A methionine, lying where a helix gives way to a loop, marks the site on this target, phage tail assembly chaperone protein E (also called 41 or 14) from an uncultured Caudovirales phage. The binder is a 125-residue nanobody. All structures and binding effects described here come from computation, and none has been measured.

Target sequence, possibly a single domain: MSRYVRTPSKIFTFDGDTITVTLKPLTALDLAQMSDLSTRAEEVRLMGDVLERNVLSVSGLKDADGNSIDVPTLCREAYFVHLAADIFKSLVELSQPANP

Starting nanobody: QVQLQESGGGLVQAGGSLRLSCAASGHISSILLMGWFRQAPGKEREFVGAIIVNEGDTSYADSVKDRFTISRDNAKNTVYLEMNNLKPEDTAVYYCAAMTFRFGPGGRPSFKFYWGQGTQVTVSS

A model of the two together, with the target as the first chain:
Amino acid sequence: MSRYVRTPSKIFTFDGDTITVTLKPLTALDLAQMSDLSTRAEEVRLMGDVLERNVLSVSGLKDADGNSIDVPTLCREAYFVHLAADIFKSLVELSQPANP
Amino acid sequence: QVQLQESGGGLVQAGGSLRLSCAASGHISSILLMGWFRQAPGKEREFVGAIIVNEGDTSYADSVKDRFTISRDNAKNTVYLEMNNLKPEDTAVYYCAAMTFRFGPGGRPSFKFYWGQGTQVTVSS
């Protein structure tokens, strides 16, 4: 039995655009995989891997030609690293209940 | 700045049970994950199991599934590993780990693992 399955949407601002993402909650295994990190580059790569598994969709993110940027590109490309990090923060926050 | 202190290790006969404890102190409000890893001599450290602190979601390595249980004391910053039906291959140093979340330069989220000193578990045949 699953008590509650929630895939909330979160809104971000990036380069003046409004970005909407749909997320699913992290698992303990997702987080435990980060224990193998030995460099900052490996940390960023594994963050991207976790995001790609847990960001279900992205909308509103465009390149300079007006083409939509998909989830893999958001998670892989260094240009988006700060947006990806903000999204990762939202995933972590979903794993922490709000104080009463 | 998280400190972890394991306890409960020791010598046990095959088929026996043992309960490990790990108490966290320091900047514990940022801990997202606590768990256990183990390392046998001459082998790489391997994942045993972990719990997301506030949600209670747990994951386990296949080799210990159905024999080991992770639980957390709601009132304390302590996680437990209940090990049942122990086998000689479970012999290892068991390390408690905690993962925290922080912002690095430029506001990028980052995470850091903290490790205890380890506690020896020896399972004799």
């Amino acid at each position: 039995m699953s008590r509650y399955v929630r895939t909330p949407s979160k809104i971000f601002t990036f380069d003046g655009d409004t970005i909407t993402v749909t997320l699913k909650p992290l698992t303990a295994l997702d987080l435990a995989q980060m224990s193998d990190l030995s460099t900052r580059a490996e940390e960023v790569r594994l963050m991207g891997d976790v995001l790609e598994r847990n960001v279900l969709s992205v909308s509103g993110l465009k390149d300079a030609d007006g083409n939509s940027i998909d989830v893999p590109t958001l998670c892989r490309e260094a240009y988006f690293v700060h947006l990806a990090a903000d999204i990762f923060k939202s995933l972590v926050e979903l794993s922490q209940p709000a104080n009463p | 700045q998280v400190q972890l202190q394991e306890s409960g290790g020791g010598l046990v006969q095959a088929g026996g049970s043992l309960r490990l404890s790990c108490a966290a102190s320091g900047h514990i409000s940022s801990i997202l994950l606590m768990g256990w890893f183990r390392q046998a001599p001459g082998k790489e450290r391997e994942f045993v199991g972990a719990i997301i602190v506030n949600e209670g979601d747990t994951s386990y390595a296949d080799s210990v599934k159905d024999r080991f249980t992770i639980s957390r004391d709601n009132a304390k910053n302590t996680v437990y590993l209940e090990m049942n039906n122990l086998k000689p291959e479970d012999t290892a140093v068991y390390y408690c780990a905690a993962m925290t979340f922080r912002f690095g330069p430029g506001g990028r989220p980052s995470f850091k693992f903290y490790w205890g000193q380890g506690t020896q578990v020896t399972v004799s045949s």

Numbering runs sequentially along each chain and follows no antibody scheme. Each round mutates the template, meaning the best design so far.

## Round 1: E55N/F111H

The binder's Glu55, in CDR2, grazes the target's Leu26, Leu94 and Ser95. Phe111, in CDR3, packs against target Met34, Glu43 and Phe88, and its backbone hydrogen-bonds to Glu43. The outcome of E55N/F111H is a predicted gain in binding, and the variant becomes the template.

Asn55 only brushes Ser95. His111 stays against Met34 and Glu43 and hydrogen-bonds to the Met34 backbone. Nearby, binder Phe101 gains contact with Met34, while target Val92 trades binder Leu32 for Phe103. The new hydrogen bond may help, but neither mutation is tested alone.

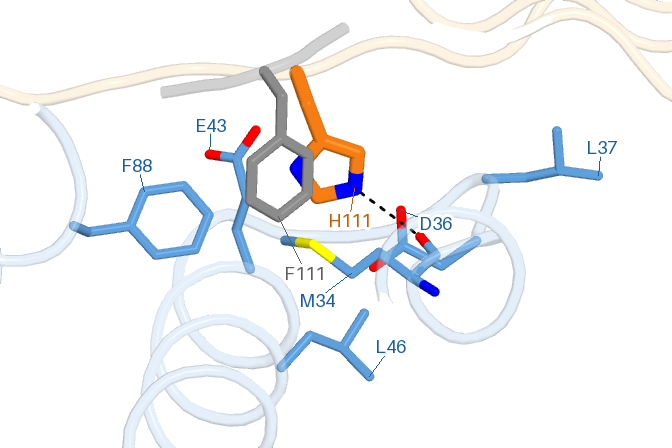
F111H beside target Met34, Leu37, Glu43 and Phe88, with the old side chain gray, the new one orange and target residues blue. Here and below, any dashes link polar atoms that lie close in one sampled model; the discussion ignores those that don't recur across predictions.

## Round 2: F113L

The binder's Phe113, in CDR3, rests on target Ala32, Met34 and Ser35. The short version for F113L: much worse predicted binding. The template stays.

The variant cannot be placed on the target with confidence. Leucine is still hydrophobic, so the broad, flat face of the ring is probably what suits this patch.

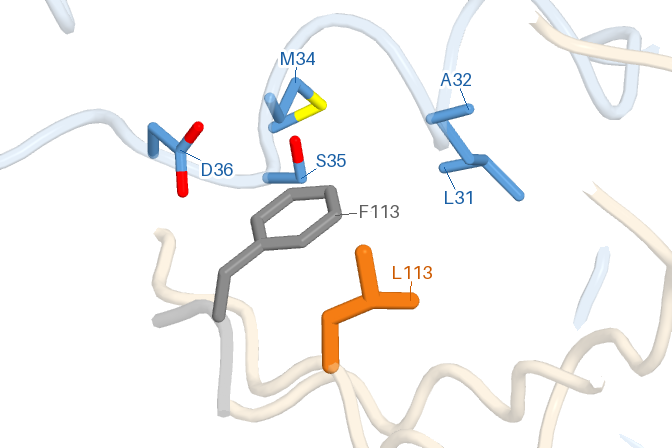
F113L with target residues Leu31 through Asp36.

## Round 3: G107S

Gly107, in the binder's CDR3, lightly touches target Lys89. With G107S on the binder, predicted affinity roughly matches the template, which is kept.

Ser107 packs against Lys89. There appears to be room for a small side chain, though leaning on a flexible lysine may be worth little.

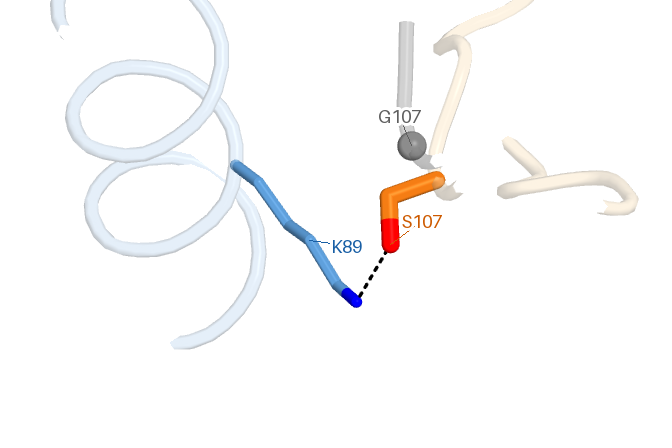
G107S next to target Lys89.

## Round 4: L33F/F113T

The binder's Leu33, in CDR1, sits against Ala28, Leu31 and Ala32 on a target helix, while Phe113 covers Ala32, Met34 and Ser35. The outcome of L33F/F113T is a large predicted loss of binding, and both are dropped.

No reliable pose emerges. Phenylalanine may crowd the helix, and threonine covers far less surface than the ring it replaces. Either could be responsible.

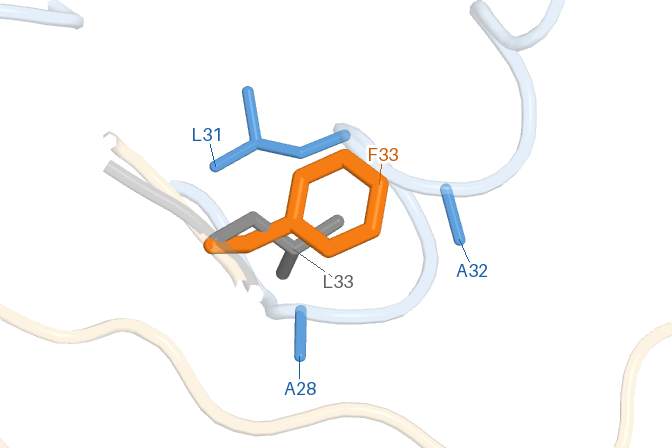
L33F, laid onto the earlier design's pose, with target Ala28, Leu31 and Ala32.

## Round 5: F113Y

This mutation adds a hydroxyl to the binder ring that lies on target Ala32, Met34 and Ser35. The short version for F113Y: binding is expected to be far worse. Phe113 remains.

The binding mode is uncertain, so aromatic character alone is apparently not enough. The hydroxyl may lack either space or a hydrogen-bonding partner.

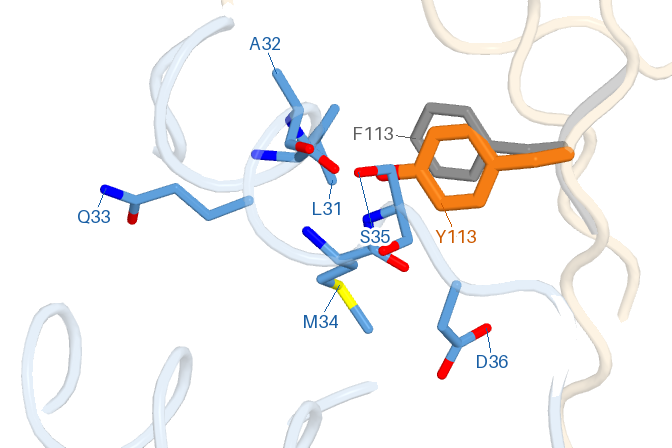
F113Y, overlaid on the earlier design's pose, with target Leu31 through Asp36.

## Round 6: N55D

The binder's Asn55 just reaches target Ser95. With N55D, computed affinity is about level with the template, and Asn55 is retained.

Asp55 makes no lasting target contact. This side chain probably contributes little in either form. Since an acid is tolerated, removing Glu55's charge is also an unconvincing explanation for round 1.

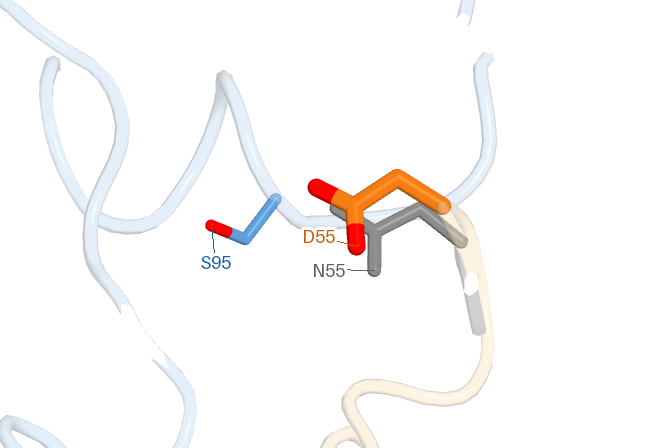
N55D near target Ser95.

## Round 7: F113G

Glycine removes the whole binder side chain that packs on target Ala32, Met34 and Ser35. The outcome of F113G is a steep loss of predicted binding, and the template is unchanged.

No dependable complex is modelled. Lost packing is the likely cause, perhaps compounded by a more flexible CDR3 backbone.

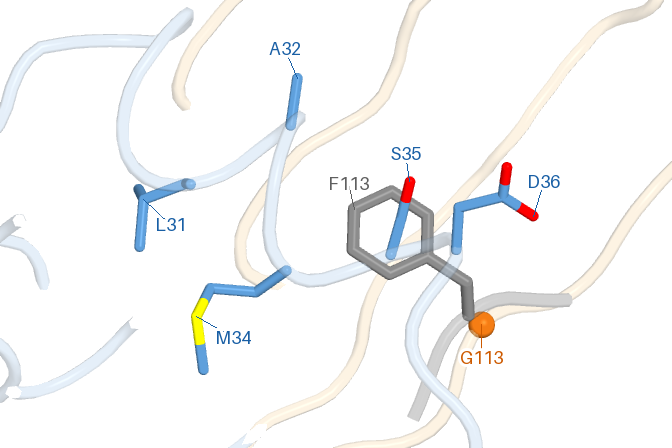
F113G with target Leu31, Ala32, Met34, Ser35 and Asp36.

## Round 8: L32A/S110L

In the template, CDR1 residue Leu32 packs against target Leu31 and Ser95, and CDR3 residue Ser110 has no steady target contact. The short version for L32A/S110L: likely worse binding in the prediction. Neither carries forward.

Ala32 of the binder only skims Ser95 and Pro97, and Leu110 still finds no partner, although binder Phe103 picks up Gln96. Losing the hydrophobic contact with Leu31 is a plausible cause, but S110L could also disturb its loop.

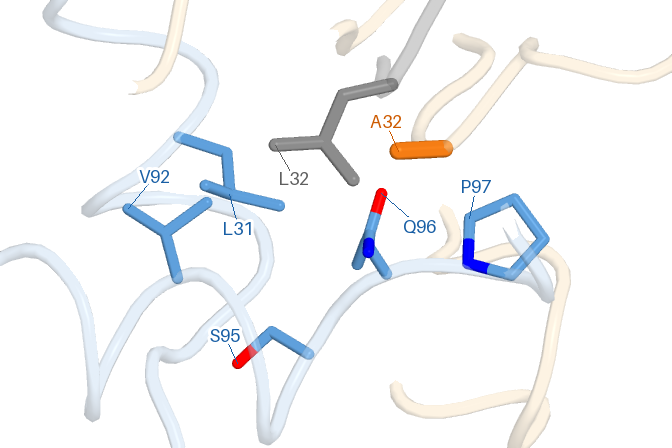
L32A among target Leu31, Val92, Ser95, Gln96 and Pro97.

## Round 9: L33I/I51L

The binder's Leu33 contacts target Ala28, Leu31 and Ala32, and Ile51, in CDR2, grazes Ala28. With L33I/I51L, predicted affinity falls below the template, which stands.

Ile33 keeps Leu31 and Ala32 but loses Ala28, while Leu51 grazes Ala28 as before. Binder Asp57 also loses its hydrogen bond to the Ala28 backbone. Together, these changes in branching seem to loosen the fit at the start of the helix.

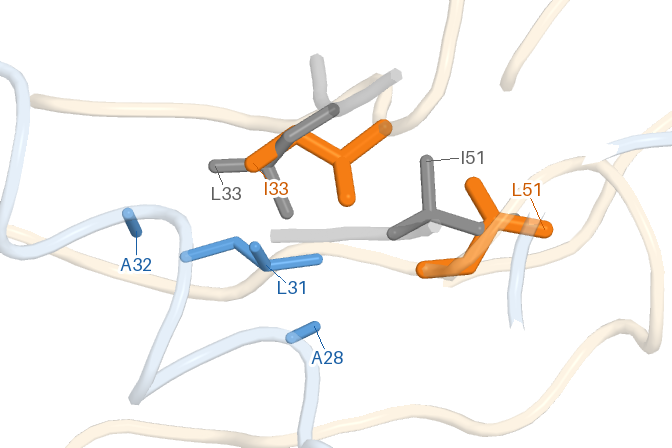
L33I and I51L with target Ala28, Leu31 and Ala32.

## Round 10: N54G

Asn54, in the binder's CDR2, packs against target loop residues Gln96 and Pro97. The outcome of N54G is a gain in modelled binding, and it joins the template.

Gly54 makes only glancing contact with Ser95, Gln96 and Pro97. Binder Phe101 lets go of Met34, and Phe103 of Val92. The contacts do not explain the gain. Glycine may allow a more relaxed CDR2 turn or relieve crowding against the target loop.

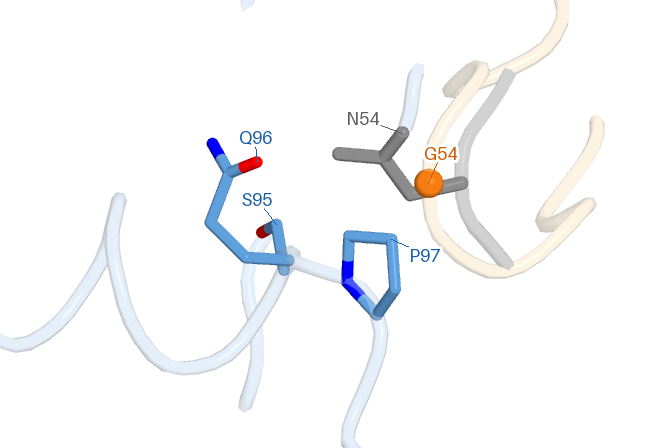
N54G beside target Ser95, Gln96 and Pro97.

## Round 11: F113A

Alanine leaves a methyl group where the binder's Phe113 meets target Ala32, Met34 and Ser35. The short version for F113A: far weaker predicted binding. It is not adopted.

Ala113 touches only Ser35, which loses binder Phe37. Binder Met99, Phe101 and Ile52 gain contacts with Ser35, Met34 and Ser95 respectively, apparently without making up for the ring. With smaller and larger replacements both faring badly, the position seems to need phenylalanine's particular shape.

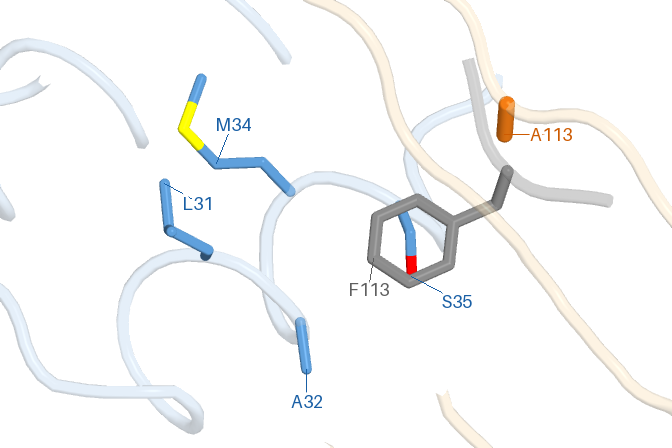
F113A with target Leu31, Ala32, Met34 and Ser35.

## Round 12: A50T

The binder's Ala50, in CDR2, makes slight contact with target Ala28. With A50T, predicted affinity drops far below the template, so Ala50 stays.

The variant has no convincing pose. A light contact need not mean spare room: the branched threonine may push against the target helix or displace neighboring binder side chains.

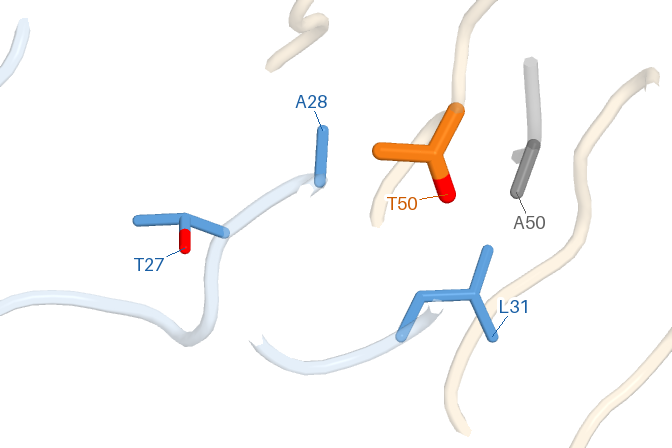
A50T near target Thr27, Ala28 and Leu31.

## Round 13: A50R/I52L/D57N

All three positions are in the binder's CDR2. Ala50 grazes target Ala28, Ile52 packs on Leu26, Thr27, Ala28 and Leu31, and Asp57 hydrogen-bonds to the Ala28 backbone. The outcome of A50R/I52L/D57N is a large loss of computed binding, and the set is discarded.

The pose is again unresolved. Arginine is a likely culprit where even threonine fits poorly, so the result says little about I52L or D57N individually.

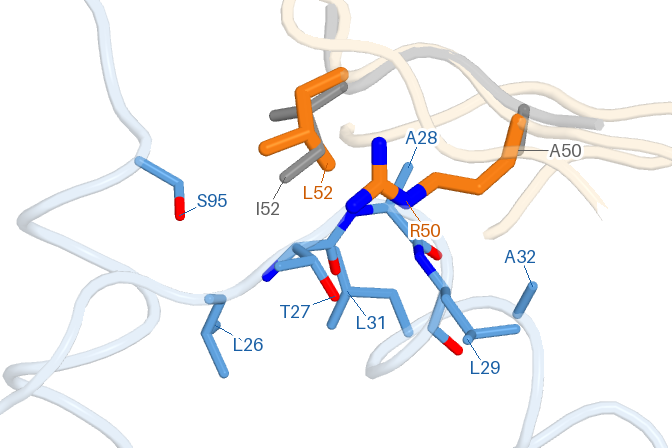
I52L and A50R, laid onto the earlier design's pose, with target Leu26 through Leu29, Leu31, Ala32 and Ser95.

## Round 14: L33Q/G107S/S110A

The binder's Leu33 lies on target Ala28, Leu31 and Ala32. Gly107 now brushes Ala85, and Ser110 brushes Glu43. The short version for L33Q/G107S/S110A: binding is predicted to be much worse. The template holds.

No trustworthy placement is found. G107S was neutral in an earlier template and Ser110 is peripheral, so suspicion falls on the polar glutamine facing a nonpolar patch, though it is not isolated.

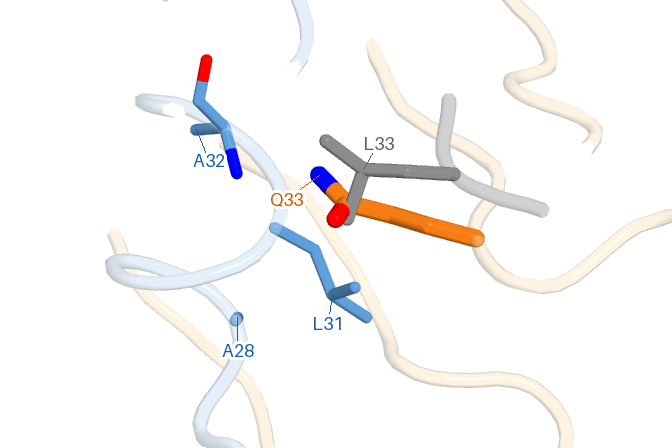
L33Q with target Ala28, Leu31 and Ala32.

## Round 15: L33D/D57E

Both binder residues meet target Ala28: Leu33 packs on it along with Leu31 and Ala32, and Asp57 bonds to its backbone. With L33D/D57E, expected affinity is far lower than the template's, and neither is kept.

There are no reliable contacts to inspect. Burying a charge at position 33 would be costly, and the longer glutamate may miss the backbone hydrogen bond.

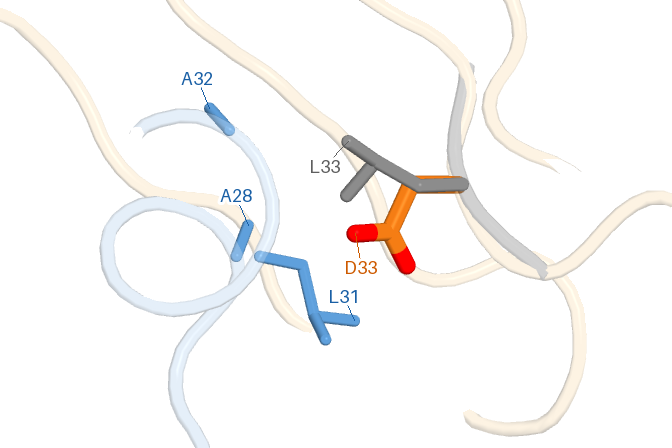
L33D, overlaid on the earlier design's pose, with target Ala28, Leu31 and Ala32.

## Round 16: G107S/P109I/H111F

In the binder's CDR3, Gly107 grazes target Ala85, and Pro109 packs on Met47, Ala85 and Phe88. His111 contacts Met34, Leu37 and Glu43 and hydrogen-bonds to the Met34 backbone. The outcome of G107S/P109I/H111F is a predicted gain in binding, and the variant becomes the template.

Ser107 packs on His82 and hydrogen-bonds to Asp86. Ile109 keeps Ala85 and Phe88, and the restored Phe111 keeps histidine's packing partners without its hydrogen bond. Binder Asn55 settles against Ser95, and Phe103 against Ala85. Replacing proline may let the loop bring serine to Asp86, a partner it lacked in round 3, but credit belongs to the group.

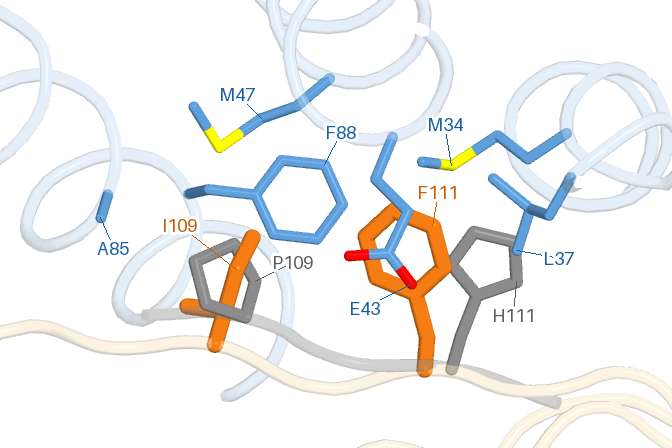
H111F and P109I with target Met34, Leu37, Glu43, Met47, Ala85 and Phe88.

## The final design and what the target favors

The round 16 variant is the best overall, carrying N54G/E55N/G107S/P109I relative to the start. It is predicted to bind far better than the starting nanobody, with moderate confidence in the modelled interface.

Final nanobody: QVQLQESGGGLVQAGGSLRLSCAASGHISSILLMGWFRQAPGKEREFVGAIIVGNGDTSYADSVKDRFTISRDNAKNTVYLEMNNLKPEDTAVYYCAAMTFRFGPGSRISFKFYWGQGTQVTVSS

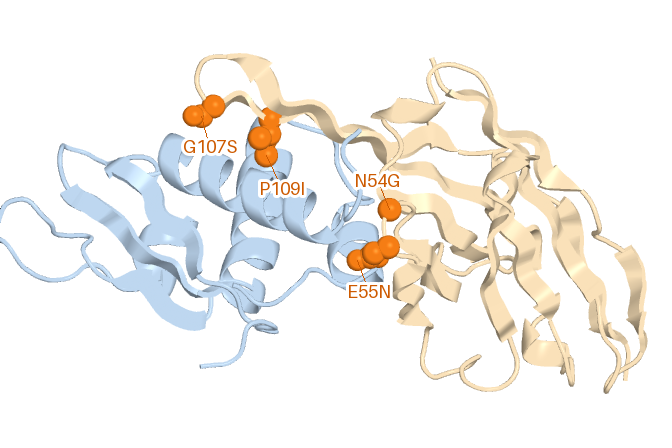
The final complex, with the target pale blue, the binder pale orange and side chains that differ from the start as orange spheres.

The predictions favor close, nonpolar packing along the target's Ala28 to Ser35 stretch. The clearest preferences are binder Phe113 over Ala32, Met34 and Ser35, and a small alanine at 50 beside Ala28. Leucine looks preferable at binder positions 32 and 33, though both were changed only in combinations. Binder Ile52 and framework Phe37, Phe47 and Trp115 extend the packing, while Asp57 and Ser59 hydrogen-bond to the backbone of target Ala28 and Leu29.

On the target helix from His82 to Ser95, the favored design places hydrophobic Phe101, Phe103 and Ile109, with Ser107 as a small polar partner for Asp86. Glycine is preferred to asparagine at binder position 54. Position 55 accepts asparagine or aspartate, and both histidine and phenylalanine at 111 appear in improved designs. Binder Arg108 lies near target Arg40, a possible repulsion that remains untested.

The predictions argue against replacing Phe113, even with leucine or tyrosine, against adding bulk at 50 and, less conclusively, against polar, charged or differently shaped side chains at 33.